Side-chain requirements of a minibinder against ribosomal-protein-alanine acetyltransferase

The surface that the binder covers on ribosomal-protein-alanine acetyltransferase centres on a loop where an aspartate precedes a nonpolar run of alanine, phenylalanine and proline. It extends to a helix bearing acidic, polar and aromatic side chains, and to nearby strands and a turn. The 78-residue minibinder meets it with its second helix, the following loop and its second strand. Both the complexes and the binding outcomes described here are computed predictions rather than measurements.

Target sequence: MRKWEKSDAESFFKYSSNPKILEDMRDAFPSTLEDCRKTVENFSYNDESKQCCRAIIVNGEAVGSIALFIKNDVYCRSAEIAYWLGEPFWGRGIMSEAIKQLCQTAFEQYDIVRIFAEPYAHNFGSRKALEKAGFVLEGIMKKGIYKNGNYFDYCMYALIK

Starting binder sequence: GPIYRTPFDLYDDRVFRDFRRSEAASRRANLVFRDAINRFRRGHERYGLDSWRLRADGYEVRIERLPDGRFRVEVYRQ

Structure prediction before any mutation:
Amino acid sequence: MRKWEKSDAESFFKYSSNPKILEDMRDAFPSTLEDCRKTVENFSYNDESKQCCRAIIVNGEAVGSIALFIKNDVYCRSAEIAYWLGEPFWGRGIMSEAIKQLCQTAFEQYDIVRIFAEPYAHNFGSRKALEKAGFVLEGIMKKGIYKNGNYFDYCMYALIK
Amino acid sequence: GPIYRTPFDLYDDRVFRDFRRSEAASRRANLVFRDAINRFRRGHERYGLDSWRLRADGYEVRIERLPDGRFRVEVYRQ
């Protein structure tokens, strides 16, 4: 893993534009090459006091992203992770290893005691990657997401310091 | 054309009240509008997005940054 660089924008767009990846996004997500250029530039200059973002590198190419966002207010000792990996690289343990490394770094660098993720309940690949990284399922939030006219269940997974 | 169009400060929740009071408002439109603004706020924070669109429930909501640093939201009926 390394910081995103502006030259990574085309690979960001290439791998993240996959409908299978986009359908798992609940936040607004860059959808054009120009949007991806802006996003990657934003990541390259990011102030890491409250968040940390890394490119996952395979054979010199950025093929995925992992980020950690420290929460505010009464949640300030917690951070959320979000991630995606290009489909050709699924099923190789790459994401689980990236999650482990980022979480270890985050516990060392930030004053947090809890890291959590909220994958869709049907995203078994993401759920397995979290479990292999030591996260524990705390619950399933039935119909907790309303997106594009549909209801979805999502999970709460956490890793406690 | 859009059934609703306004400049707004991205994190000023008065945009939701103003939409509810507009002629474009309905139960379904209000839900789509709120969904679009909330998801864009997170996308802007996390990815630095300056523009985005959501198509849902017979509506399209478009959001974009203006030269003055505020945003504009437009709602279209599809």
């Amino acid at each position: 893993m390394r910081k995103w660089e502006k030259s990574d924008a085309e690979s960001f767009f290439k791998y993240s534009s996959n409908p299978k990846i986009l359908e798992d996004m609940r936040d607004a997500f860059p959808s054009t090459l120009e949007d991806c250029r802006k996003t990657v530039e934003n990541f390259s200059y990011n102030d890491e006091s409250k968040q940390c973002c890394r490119a996952i590198i395979v054979n010199g190419e950025a093929v995925g992203s992992i980020a950690l966002f420290i929460k505010n207010d009464v949640y300030c000792r917690s951070a959320e992770i979000a991630y995606w990996l290009g489909e050709p690289f699924w099923g190789r343990g790459i994401m689980s290893e990236a999650i482990k490394q980022l979480c270890q770094t985050a516990f060392e660098q930030y004053d947090i005691v809890r890291i959590f993720a909220e994958p869709y309940a049907h995203n078994f690949g993401s759920r397995k990657a979290l479990e292999k990284a030591g996260f524990v399922l705390e619950g399933i939030m039935k119909k907790g997401i309303y997106k594009n006219g549909n209801y979805f269940d999502y999970c709460m997974y956490a890793l406690i310091k | 054309g859009p059934i609703y169009r306004t400049p707004f400060d991205l994190y000023d929740d008065r945009v939701f009240r103003d939409f509810r009071r507009s002629e474009a408002a309905s139960r379904r439109a209000n839900l789509v509008f709120r969904d679009a603004i909330n998801r864009f706020r997170r996308g802007h924070e996390r990815y630095g997005l300056d523009s985005w669109r959501l198509r849902a429930d017979g509506y399209e909501v478009r959001i974009e940054r203006l030269p003055d640093g505020r945003f504009r939201v437009e709602v279209y009926r599809q």

Each candidate is an edited binder, compared with its parent, the best design up to that point.

With D35E swapped in, the binder is predicted to bind much like its parent. Binder Asp35 only grazes target Tyr146, whereas the longer glutamate lies against target Lys147 and hydrogen-bonds to the Asn148 backbone. These contacts bring no evident benefit, and the edit is set aside.

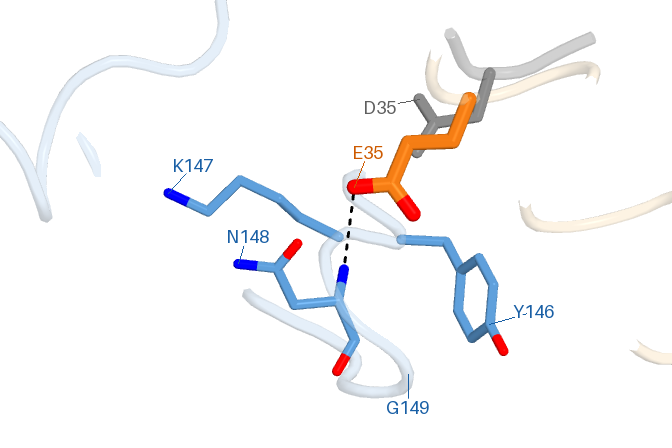
D35E near target Tyr146, Lys147 and Asn148, with the old side chain gray, the new one orange and target residues blue. Dashes in these pictures mark polar contacts in a single prediction; some don't hold up in repeat predictions, and the text doesn't count them.

The next candidate carries R42F/Y47H/R55E and is modelled as a looser binder. Binder Phe42 still touches target Asp27 but cannot keep arginine's salt bridge, while His47 retains tyrosine's contacts and adds a hydrogen bond to the target's Ala28 backbone. Binder position 55 makes no lasting contact. The lost charge pair is a plausible cause, though it is not isolated.

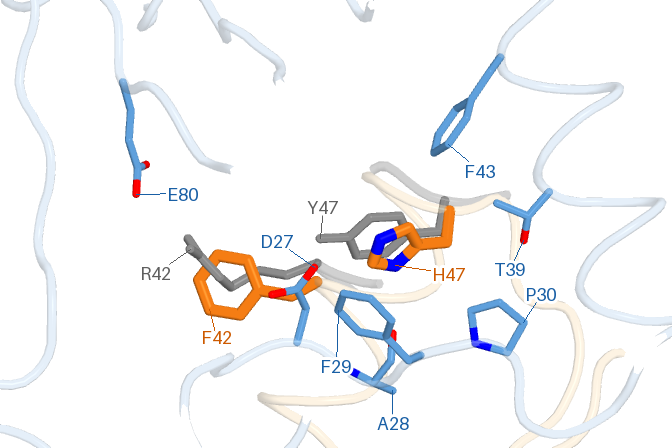
Y47H and R42F near target Asp27, Ala28, Phe29 and Phe43.

Adding W52F should make binding weaker. Both rings rest on target Ala28, so the contacts do not explain the difference, although the larger indole may cover it better.

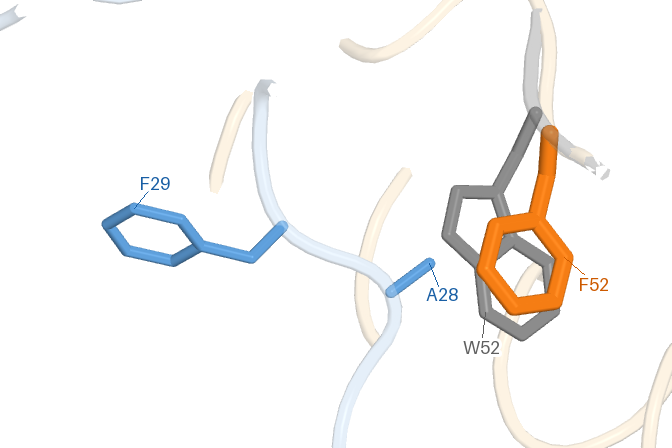
W52F beside target Ala28 and Phe29.

Consider D35E/G48Y/A56V, which helps predicted binding and becomes the parent. Where binder Gly48 scarcely reaches the target, Tyr48 lies against Asn42 and Phe43 of the target helix and hydrogen-bonds to Asn46. Binder Val56 meets target Asn148, and Glu35 repeats its earlier contacts. Since D35E alone is neutral, the gain probably involves the added surface of tyrosine, valine or both.

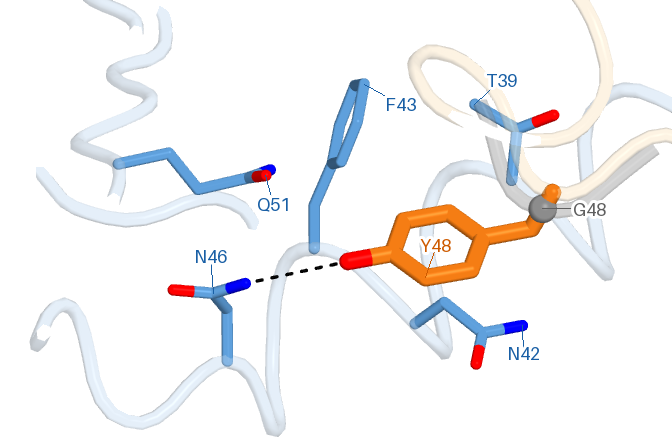
G48Y near target Asn42, Phe43 and Asn46.

For Y47M, the prediction is a setback. Binder Tyr47 nestles among target Phe29, Pro30, Thr39 and Phe43; methionine keeps the first three but misses Phe43. Binder Tyr48 also loses its hydrogen bond to target Asn46. A slim, flexible chain seems to fill this aromatic site less well.

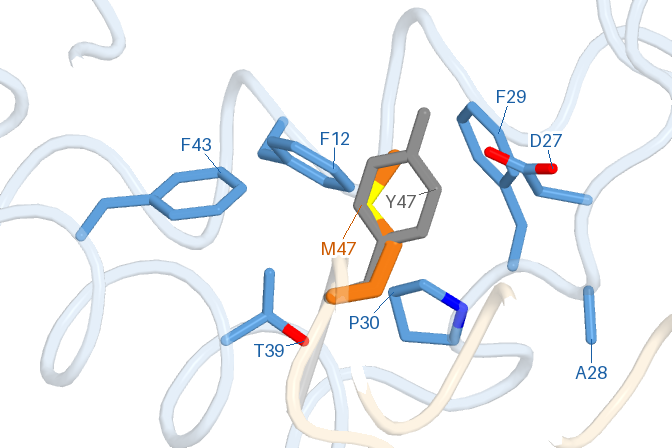
Y47M among target Phe29, Pro30, Thr39 and Phe43.

Swapping in Y48R leaves a weaker binder in the model. Arginine stays against target Asn42 but gives up Phe43 and the hydrogen bond to Asn46, suggesting that this site suits a ring with a polar tip.

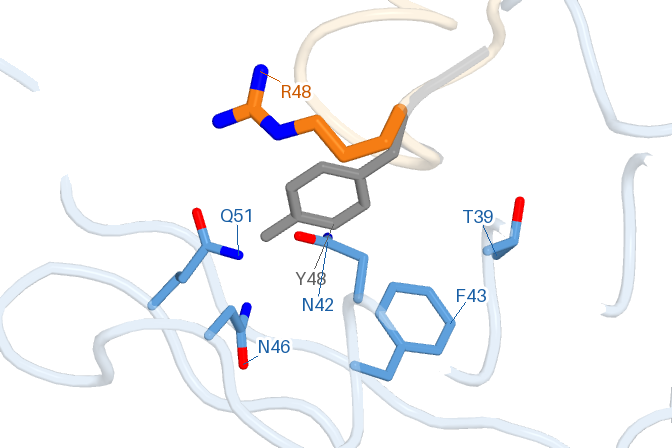
Y48R beside target Asn42, Phe43 and Asn46.

Under evaluation next is L31F/R46M/D57I, which is predicted to bind far more loosely. Binder Met46 preserves contact with target Phe69 but forfeits arginine's salt bridges to target Asp27 and Glu80. Binder Phe31 meets target Tyr146 as leucine does, and position 57 goes from marginal contact to none. Leaving the acidic pair without its partner is the likeliest cost, though the other edits may contribute.

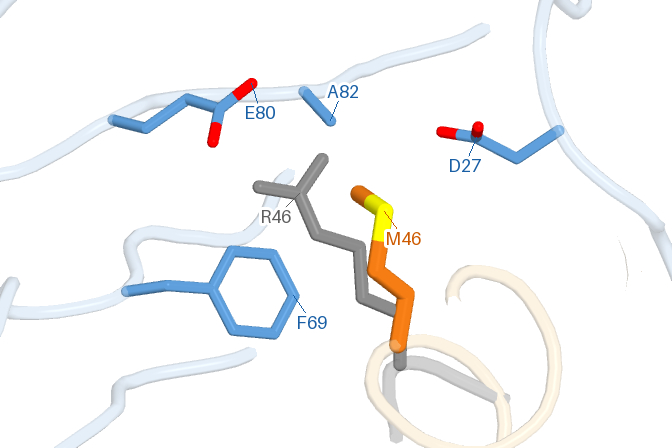
R46M near target Asp27, Phe69 and Glu80.

Introducing L49D is expected to weaken binding greatly. Binder Leu49 covers target Ala28, Phe29 and Pro30, whereas aspartate reaches only Pro30. A carboxylate is costly to withdraw from water, and this nonpolar patch probably offers little in return.

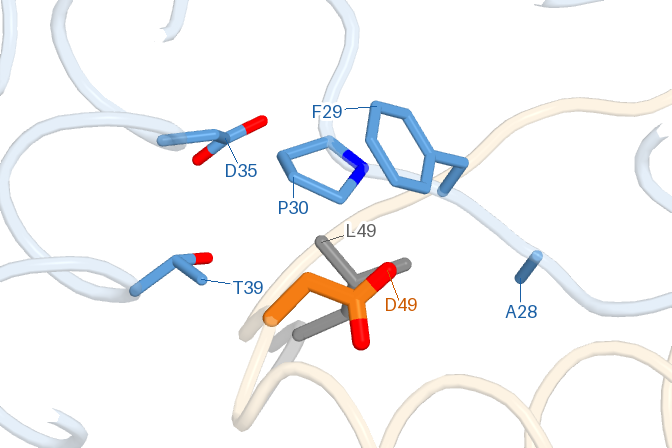
L49D beside target Ala28, Phe29 and Pro30.

Turning to E35A/R46A/L49F, the edits severely hurt predicted binding. No reliable placement of the binder emerges, so its new contacts are unknown. The alanines remove side chains that reach target Lys147, Asn148, Asp27 and Glu80, and phenylalanine may fit leucine's site poorly, but these effects cannot be separated.

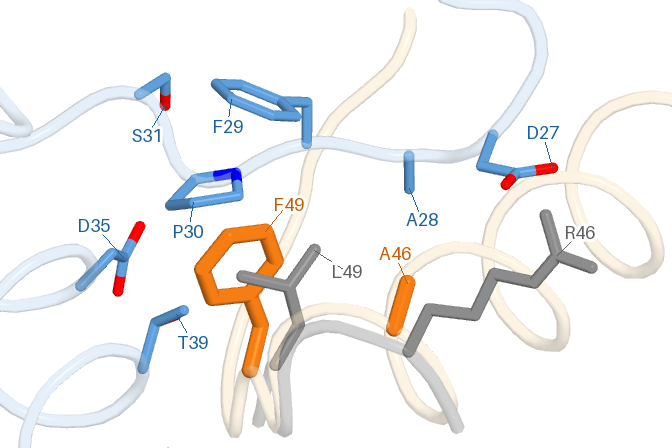
L49F and R46A, laid onto the parent's pose, near target Asp27, Ala28, Phe29 and Pro30.

The computed verdict on L31P/Y48I/L54I is a large setback. Binder Pro31 loses target Tyr146, and binder Ile48 keeps only target Asn42; position 54 remains peripheral. Proline may also distort the binder's helix, since it lacks a backbone amide hydrogen. Either that or the missing ring could account for the result.

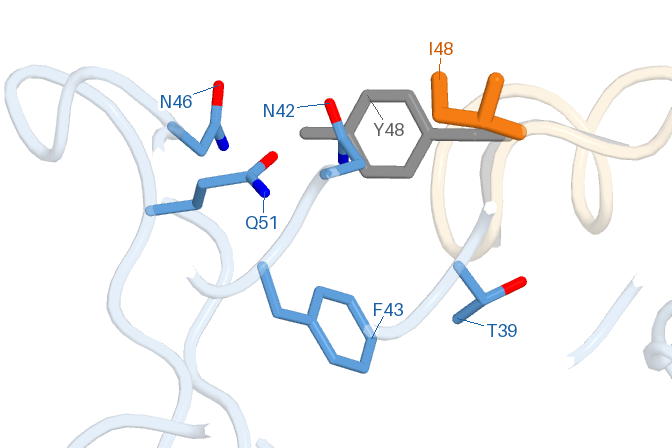
Y48I near target Asn42, Phe43 and Asn46.

With E35R/R39I/L49Y in place, the binder ends up far weaker in prediction, and its position is uncertain. In the parent, binder Arg39 hydrogen-bonds to the target's Arg26 backbone and to Asn148, linking the central loop with the turn. An isoleucine side chain cannot form such bonds, although the charge reversal at binder position 35 and the bulk at 49 may also matter.

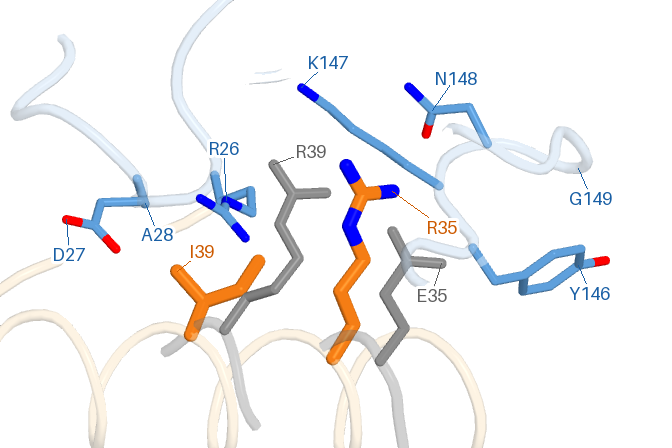
R39I and E35R near target Arg26, Lys147 and Asn148.

The candidate bearing R39Y/Y47I/W52V is modelled as a much looser binder. It yields no trustworthy complex from which to read contacts. All three replaced residues touch the target's central loop in the parent, so the edits plausibly loosen that hold at several points.

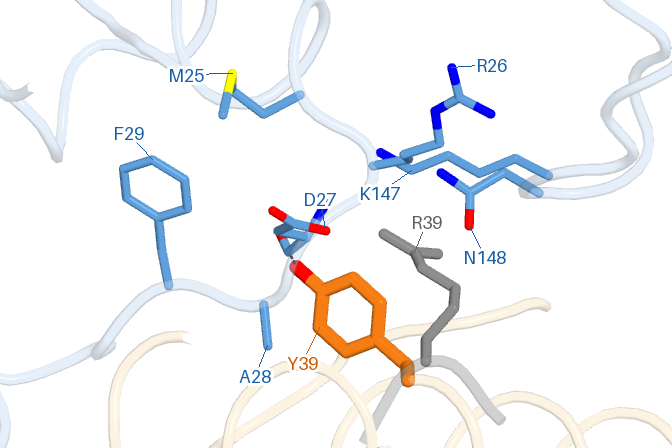
R39Y near target Arg26, Ala28, Lys147 and Asn148.

Adding Y47F should make binding much weaker. Phenylalanine keeps the contacts with target Phe29, Pro30, Thr39 and Phe43, preserves the hydrogen bond from the binder's backbone to target Thr39, and even reaches target Phe12. These contacts leave the loss unexplained. Binder Arg42 now approaches the like-charged target Arg26, which may contribute, but the hydroxyl's role remains unclear.

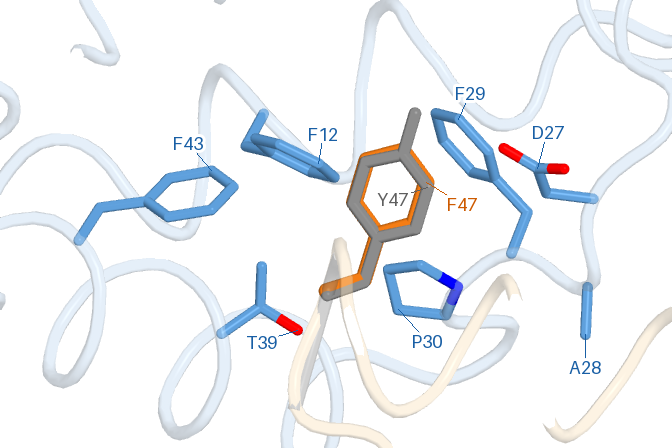
Y47F among target Phe12, Phe29, Pro30, Thr39 and Phe43.

Consider now S51R, which helps predicted binding and is carried forward. Binder Ser51 only brushes target Asp35, whereas arginine lies along it and forms salt bridges with both target Glu34 and Asp35. Its length and positive charge appear to engage an acidic patch that serine leaves unused.

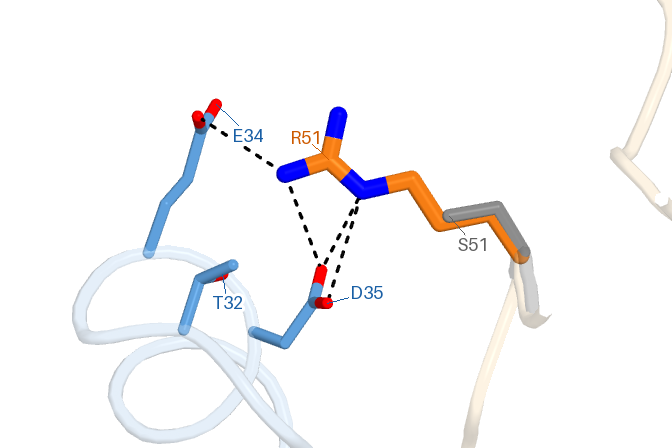
S51R near target Thr32, Glu34 and Asp35.

For Y47M on this new parent, the prediction is a large setback. This time the binder cannot be placed with confidence. The earlier loss of contact with target Phe43 offers a possible reason, and binder Arg51 evidently does not compensate.

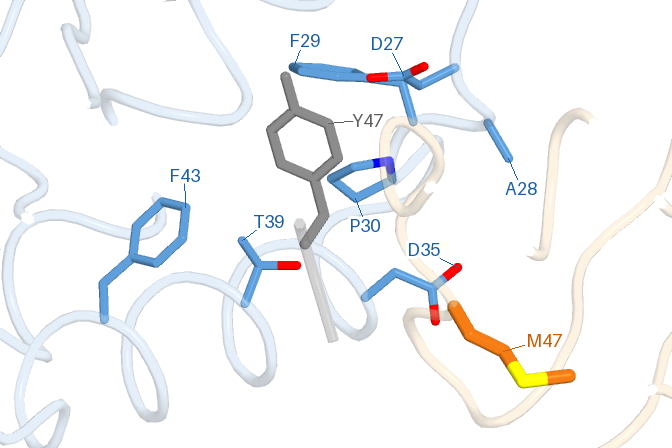
Y47M, laid onto the parent's pose, among target Phe29, Pro30, Thr39 and Phe43.

Swapping in R5E/L31P/D57N gives far weaker predicted binding, with no dependable arrangement of the complex. In the parent, binder Arg5 has no stable target contact and Asp57 merely skims target Gly149, while Leu31 rests on target Tyr146. Suspicion again falls on proline within the helix, although it is not tested alone.

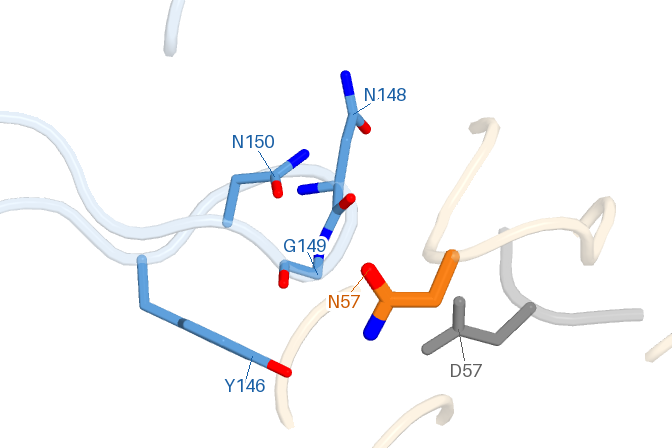
D57N, laid onto the parent's pose, near target Tyr146, Asn148 and Gly149.

Evaluation of G43R/R46L/V56A predicts a much looser binder, whose placement is unresolved. Binder Gly43 sits close to target Asp27 and Ala28, where arginine may lack room. Binder Leu46 cannot form the parent's salt bridges, and Ala56 offers target Asn148 less surface. Any of these could contribute.

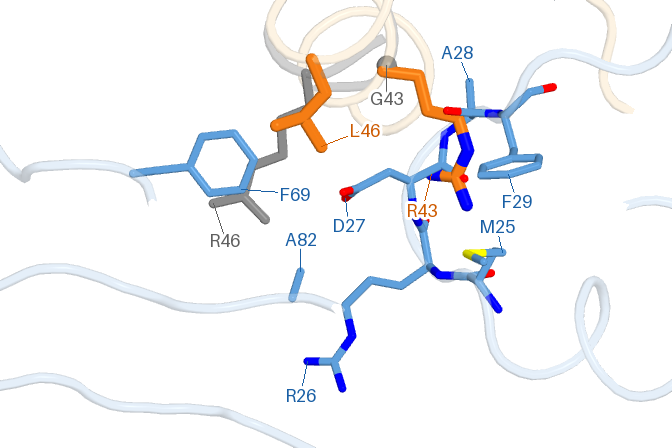
R46L and G43R, laid onto the parent's pose, near target Asp27, Ala28 and Phe69.

The best design carries D35E/G48Y/S51R/A56V. It is predicted to bind far better than the starting binder, and its interface is modelled with confidence.

Final binder sequence: GPIYRTPFDLYDDRVFRDFRRSEAASRRANLVFREAINRFRRGHERYYLDRWRLRVDGYEVRIERLPDGRFRVEVYRQ

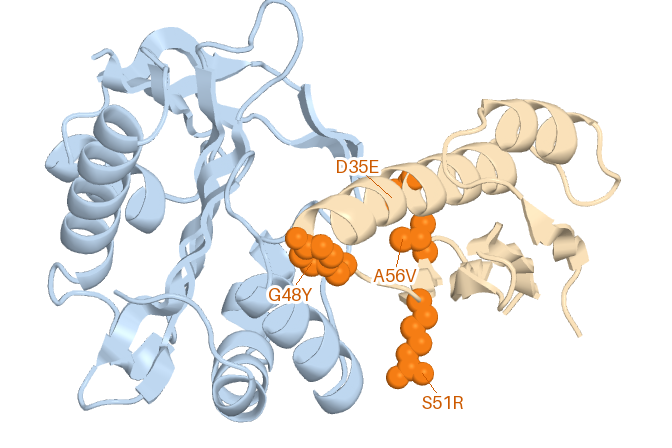
The final complex, with the target pale blue, the binder pale orange and side chains that differ from the start as orange spheres.

The predictions favor a binder that covers the target's Ala28, Phe29 and Pro30 with tyrosine at position 47, leucine at 49 and tryptophan at 52. A second tyrosine at binder position 48 extends this cover to target Asn42 and Phe43, with hydrogen bonds to Asn46 and Gln51 in the final model. Around this core, they favor arginines facing target acids: binder Arg51 for Glu34 and Asp35 and, on evidence from combined edits only, binder Arg42 for Asp27 and binder Arg46 for Asp27 and Glu80. Binder Arg39 supplies bridging hydrogen bonds, while Leu31, Glu35 and Val56 line the target's Tyr146 to Asn148, with no individual benefit established.

The predictions disfavor a negative charge at binder position 49, loss of the ring at 47 or 48, and even the conservative change to phenylalanine at 47 or 52. More tentatively, they argue against removing the interface arginines, adding bulk at position 43 or placing proline in the binding helix.